User: How can a small protein grip a site that combines a strand edge, whose backbone needs hydrogen bonds, with hydrophobic side chains that need cover? The target is transcription antitermination factor NusG from Chitinophaga, possibly just one domain of it.

Target: MFNEQPLAWYAVYTRAKCEKKVADLLTRKKVEHYYPVKQLVRGRKIVETPLFASYVFVHIPESRSWVVRETENVVNFVYWLEQPAIIPDHEIALIRHFLRDYEEVSVEHFPIQAGRESTSPSGGKIIQLGSSRVKVALNSLGCMLTASIPSREVRVIAGNKTANGHHY

Starting minibinder: QEYDGLAKISLEKNDKGEPIIRVTFADKVSDKVGGFSSIDFLLFPDEDDEDEEEIIERKKKVALSIAMFLIENQ

Folding the sequences together gives this model.
């Protein structure tokens, strides 16, 4: 049987405080997933806390959705119009980028809209930039991703620095 | 302002008159991402920063960093 279903990112809603357990089980099932965490200081400890409480993201073909649903502590996929909502790759990439290169990453207006009706237009990249903070709308997730810009020198990804210097 | 032929960074205003930084990609970069020609960064006043060149240049670097990351991950 030949199946050419494309891979897509989906959000999976988990039981509260079971995000890591779900992520660990998905690893054992060899399901590609992303469980973004941030580090918080509580007292004198550094604690990993989910960036999106009660959510794990999975990168699967639709045919594998039942494997995810049967995973312990998974409640269901997030749905739009009775189909699992697809998260654009760039929204996942933005989360990874901010957690890697920025500080004090946080989420406002958590995506708690089970049964969210309308399909948000993709490409609604609302990016707001201040002197110390940056905010990006994650329209598929219904939230704002906020981070502090590091005080040290900001690197430019396009790597031409050694060949030509800056022509700004 | 240009970044080595890959992108041009400019301080502009959008259709609502709000200040933005626009990162405009060279045609060769736009082709890689399906014609995505520019990304706008809305500047918001979370501080009473002056229009000092150093602060503006730092914001341009941040905008460019994010813009190039988005293009590379499309």
């Amino acid at each position: 049987m030949f199946n050419e279903q494309p891979l897509a990112w989906y959000a999976v809603y988990t039981r509260a405080k079971c995000e890591k357990k779900v992520a660990d089980l998905l690893t054992r099932k060899k399901v590609e997933h992303y469980y973004p965490v941030k580090q918080l200081v509580r007292g004198r400890k550094i604690v990993e806390t989910p960036l999106f409480a009660s959510y794990v993201f999975v990168h699967i073909p639709e045919s594998r959705s039942w494997v995810v649903r049967e995973t312990e502590n998974v409640v269901n996929f997030v749905y739009w119009l009775e189909q699992p909502a697809i998260i654009p790759d760039h929204e996942i990439a933005l989360i990874r980028h901010f957690l890697r290169d920025y500080e004090e990453v946080s989420v406002e207006h958590f995506p708690i809209q089970a049964g969210r009706e309308s399909t948000s237009p993709s490409g609604g990249k609302i990016i707001q930039l201040g002197s110390s903070r940056v905010k990006v709308a994650l329209n598929s997730l219904g939230c704002m991703l906020t981070a502090s810009i590091p005080s040290r020198e900001v690197r430019v990804i396009a790597g031409n620095k050694t060949a030509n210097g800056h022509h700004y | 302002q240009e970044y080595d032929g890959l992108a041009k960074i400019s301080l502009e205003k959008n259709d609502k008159g709000e200040p933005i930084i626009r990162v405009t990609f060279a045609d060769k970069v736009s082709d890689k991402v399906g014609g995505f020609s520019s990304i706008d960064f809305l500047l918001f006043p979370d501080e009473d920063d002056e229009d000092e060149e150093e602060i503006i240049e730092r914001k341009k670097k941040v905008a460019l960093s994010i813009a190039m990351f988005l293009i590379e991950n499309q």

Reply: The binder lays its fourth strand along target I127 and L129, and its helix against target A93, L94, H97 and F98. All structures and binding outcomes here are computed predictions, with no assay behind them. Each variant is made from the best design so far, the incumbent, and compared with it.

User: Binder F44 touches target Q128 to G130, R133 and K135, while S65 only grazes the target. How does F44Y+S65V fare?

Reply: It scores below the incumbent, and no reliable pose emerges. The added hydroxyl at 44 or the branched valine in the helix may fit poorly, but their effects cannot be separated.

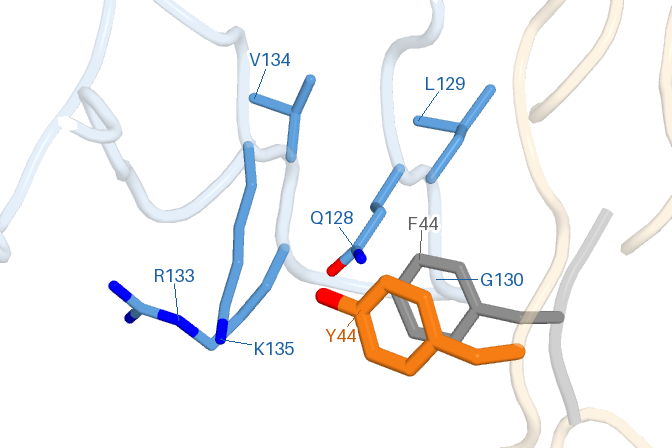
F44Y by target Q128, L129, R133 and K135, with the old side chain gray, the new one orange and target residues blue. Dashes in these pictures mark polar contacts in a single prediction; only those that persist from model to model count as bonds in the text.

User: Binder loop residue E52 has no lasting target contact. What about E52D?

Reply: It is far superior by the score and becomes the incumbent. D52 makes no steady contact either, but the pose shifts: binder F36 meets target H90 and G124, and binder I39 meets target I127, while binder L43 and F44 lose contacts. The shorter side chain may act indirectly through the loop's shape.

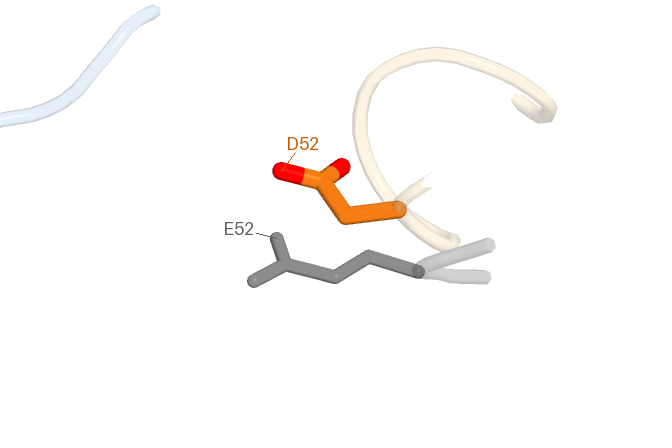
E52D, with the old binder overlaid on the new pose and no target residue near enough to draw.

User: In the binder's loops, F36 touches target H90 and G123 to K125, and P45 touches target Q128 to G130. What does F36S+P45Y do?

Reply: It scores far below the incumbent. Serine only brushes target S122, and tyrosine finds no steady partner. The binder moves, and its D40 loses backbone bonds to target K125 and I127. Losing either the aromatic ring or proline's rigidity could loosen the strand pairing.

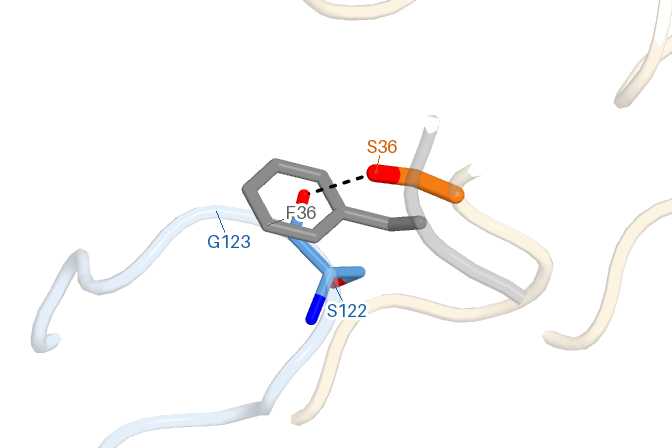
F36S near target S122 and G123, with the old binder overlaid on the new pose.

User: Binder helix residue L70 rests against target H90, A93 and L94. And L70E?

Reply: That variant is far inferior by the score and cannot be placed with confidence. Burying a carboxylate against this largely nonpolar patch is probably costly.

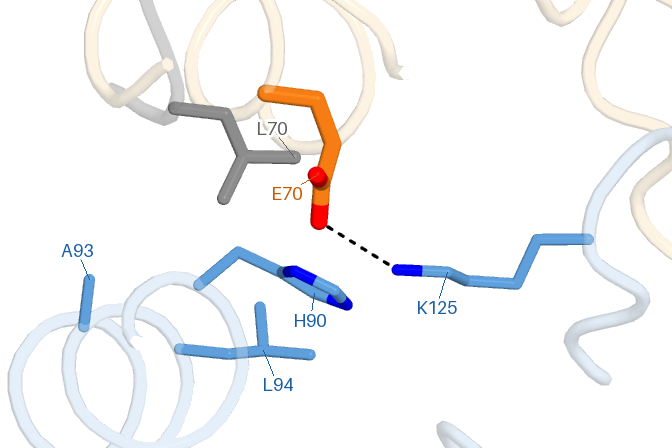
L70E beside target H90, A93 and L94.

User: Binder D40 pairs its backbone with target K125 and I127, and binder loop residue D49 skims target G130 and S131. What happens with D40H+D49L?

Reply: It scores above the incumbent, and both substitutions carry forward. Histidine keeps the backbone bonds and touches target S120, while leucine has no steady contact. Binder L43 also regains target L129. Either substitution could be responsible.

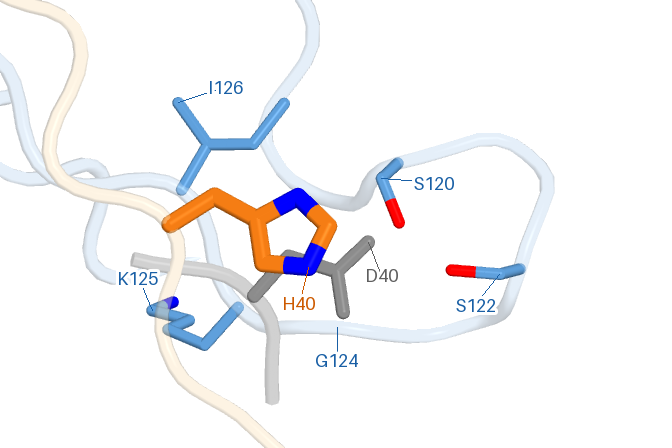
D40H near target S120, K125 and I126.

User: On that strand, binder I39 lies against target K125 and I127. How about I39L+H40D, which also removes the histidine touching target S120?

Reply: This is superior by the score and takes over as incumbent. Leucine keeps the same partners, and the restored aspartate hydrogen-bonds to target S120. Binder S37 gains bonds to the backbone of target S122 and G123, suggesting that the pair lets the strand pairing extend.

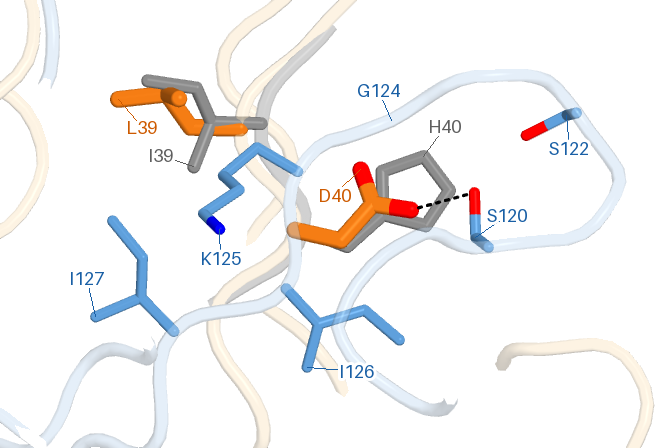
I39L+H40D along target S120, K125 and I127.

User: Binder L6, in the second strand, has no steady target partner, while helix residue L64 touches target V156. Where does L6M+L64V land?

Reply: It scores about level, so the incumbent stays. Neither new residue holds a target contact. Valine is probably too short to reach V156, and that contact appears dispensable.

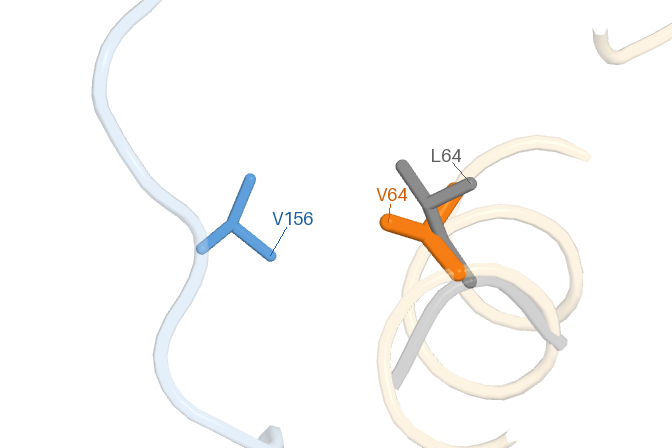
L64V with target V156.

User: Binder loop residues D27 and Q74 both lack steady contacts. What comes of D27P+Q74N?

Reply: The score is essentially unchanged, and neither is kept. Proline stays off the target and asparagine touches target D89, while the binder helix loses contacts with target V154, A158 and G159. These changes may be minor or may offset each other.

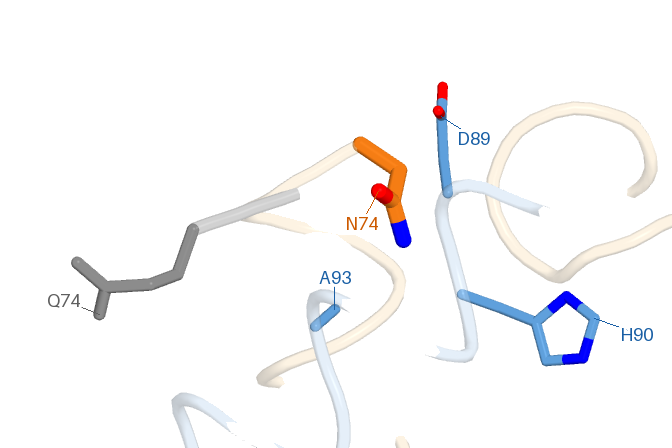
Q74N near target D89, H90 and A93, with the old binder overlaid on the new pose.

User: Binder loop residue G34 grazes target H90, and helix residue R58 hydrogen-bonds to the backbone of target P150. What about G34T+R58H?

Reply: It scores far below the incumbent, with no dependable pose. Histidine probably lacks arginine's reach, and threonine may resist a turn that glycine allows. Either could explain the drop.

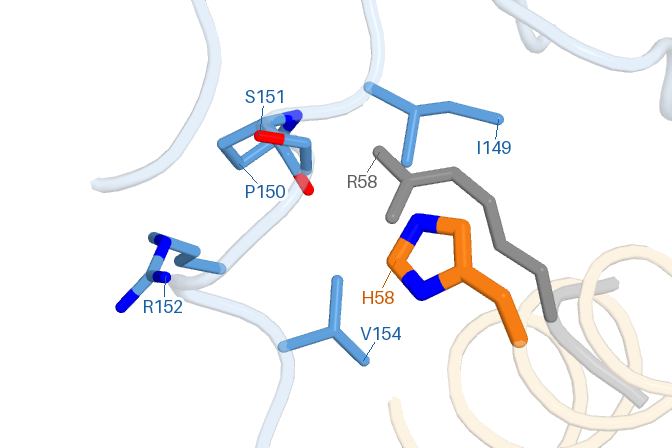
R58H beside target I149, P150 and S151.

User: Binder loop residue D46 brushes target S131, and helix residue S65 bonds to the backbone of target R155. How does D46A+S65Y compare?

Reply: By the score it is far inferior. Alanine has no steady contact. Tyrosine touches target H97, V154 and V156 and bonds to target D101, but serine's bond disappears, and binder L64, I66 and M68 lose contacts. The ring may wedge the helix away, though D46A could contribute.

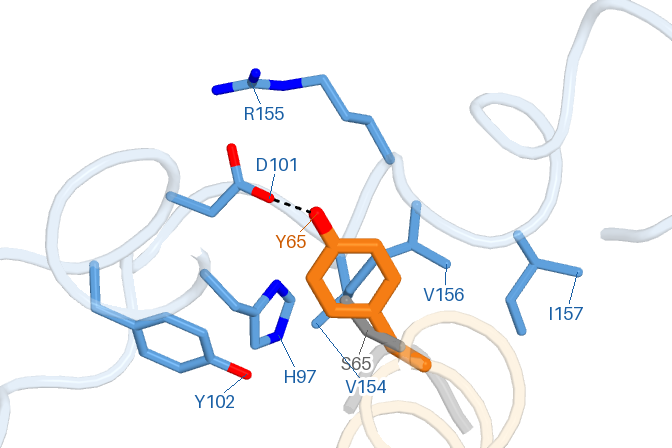
S65Y among target H97, D101, V154, R155 and V156.

User: And Q74N alone, replacing the binder's terminal glutamine, which has no steady partner?

Reply: It roughly ties with the incumbent and is not retained. Asparagine again reaches target D89, so this peripheral contact seems to add little.

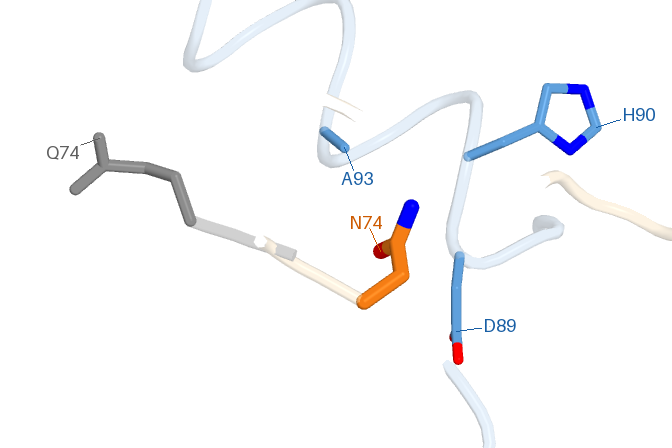
Q74N by target D89, H90 and A93, with the old binder superimposed on the new pose.

User: In the binder helix, I55 skims target S131, and V62 nestles among target Y102, L129, I149 and V154. What does I55N+V62F give?

Reply: A score far below the incumbent's. Asparagine makes no steady contact, and phenylalanine keeps only target Y102 and I149. The pose shifts, and binder K61 loses its salt bridge to target E153. The pocket may be too small for a ring, although I55N is not ruled out.

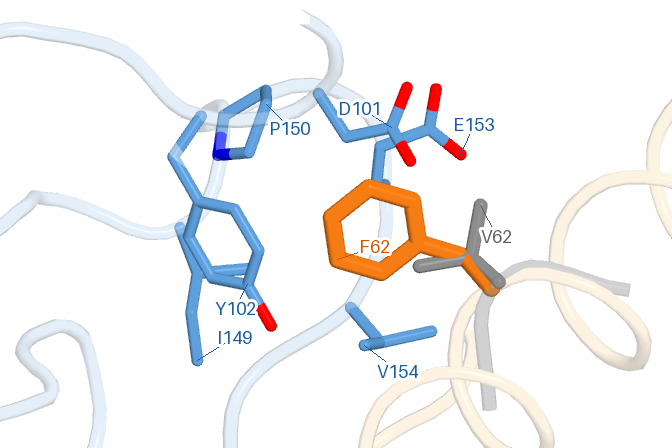
V62F near target Y102, I149 and V154, with the old binder overlaid on the new pose.

User: Binder F36 now touches target H90, T119 and K125, and helix residue F69 covers target A93, R96, H97 and R100. What of F36D+F69W?

Reply: The pair is far inferior by the score. Tryptophan keeps those partners and bonds to the backbone of target A93. Aspartate forms a salt bridge with target K125, but the H90 contact at that position and binder S37's bonds vanish. Both variants that remove F36 fare badly, suggesting that its ring matters, though neither isolates it.

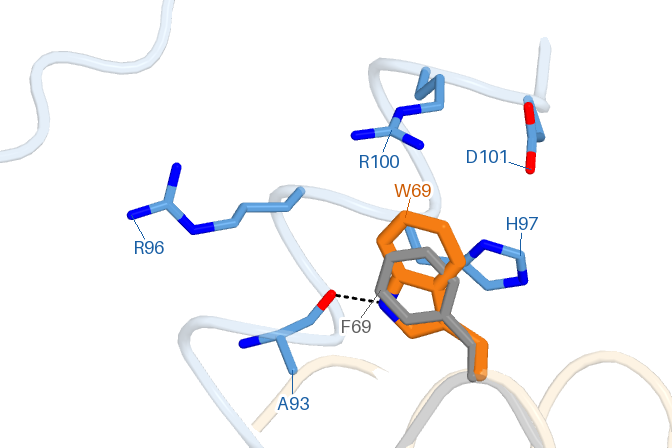
F69W against target A93, R96, H97 and R100.

User: F69S+E72L replaces that same F69 ring, along with a binder helix glutamate bonded to the backbone of target G159. How does it score?

Reply: About the same as the incumbent, which remains. Serine touches only target H97, and leucine has no steady partner. New contacts, including binder E47 with target S131 and binder I66 with target Y102, may compensate, or the ring may contribute less than its coverage suggests.

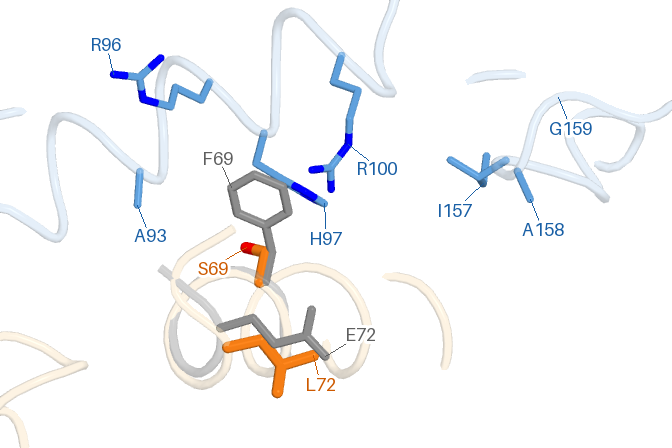
F69S+E72L near target A93, H97, R100 and G159.

User: Binder S37 bonds to the backbone of target S122 and G123, and binder R58 to that of target P150. What about S37H+R58I?

Reply: It scores far below the incumbent, and its placement is uncertain. Isoleucine's side chain cannot donate arginine's hydrogen bond. Both variants lacking R58 lose a reliable pose, which points to that bond, but each also alters the loop before the pairing strand.

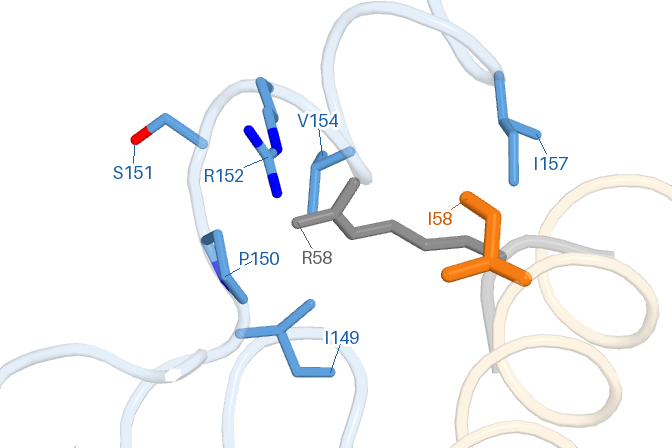
R58I beside target I149, P150 and V154.

User: Which design ranks highest overall?

Reply: The one carrying I39L+D49L+E52D, which scores far above the start and has a confidently predicted interface.

Its sequence: QEYDGLAKISLEKNDKGEPIIRVTFADKVSDKVGGFSSLDFLLFPDEDLEDDEEIIERKKKVALSIAMFLIENQ

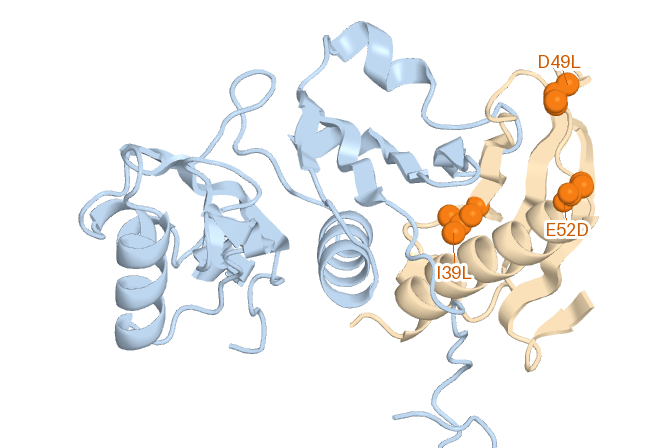
The final complex, with the target pale blue, the binder pale orange and side chains that differ from the start as orange spheres.

User: What does this target want from a binder?

Reply: The predictions favor a strand whose backbone, at binder positions 38, 40 and 42, pairs with target K125, I127 and L129, with hydrophobic binder L39 and F41 alongside. In the preceding binder loop, they favor aromatic F36 near target H90 and a small hydrogen-bonding S37.

On the binder helix, they favor a long donor at 58 for target P150, a compact hydrophobic residue at 62, a small polar one at 65, and leucine at 70 against target A93 and L94. Of these helix preferences, only the last rests on a single substitution. Binder positions 64, 69, 72 and 74 appear tolerant, while loop position 52 can matter greatly without touching the target.

For predicted binding, avoid a negative charge at 70, large rings at 62 or 65, and removing F36 or R58. A new contact seems to offer little when the neighboring strand or helix contacts are lost with it.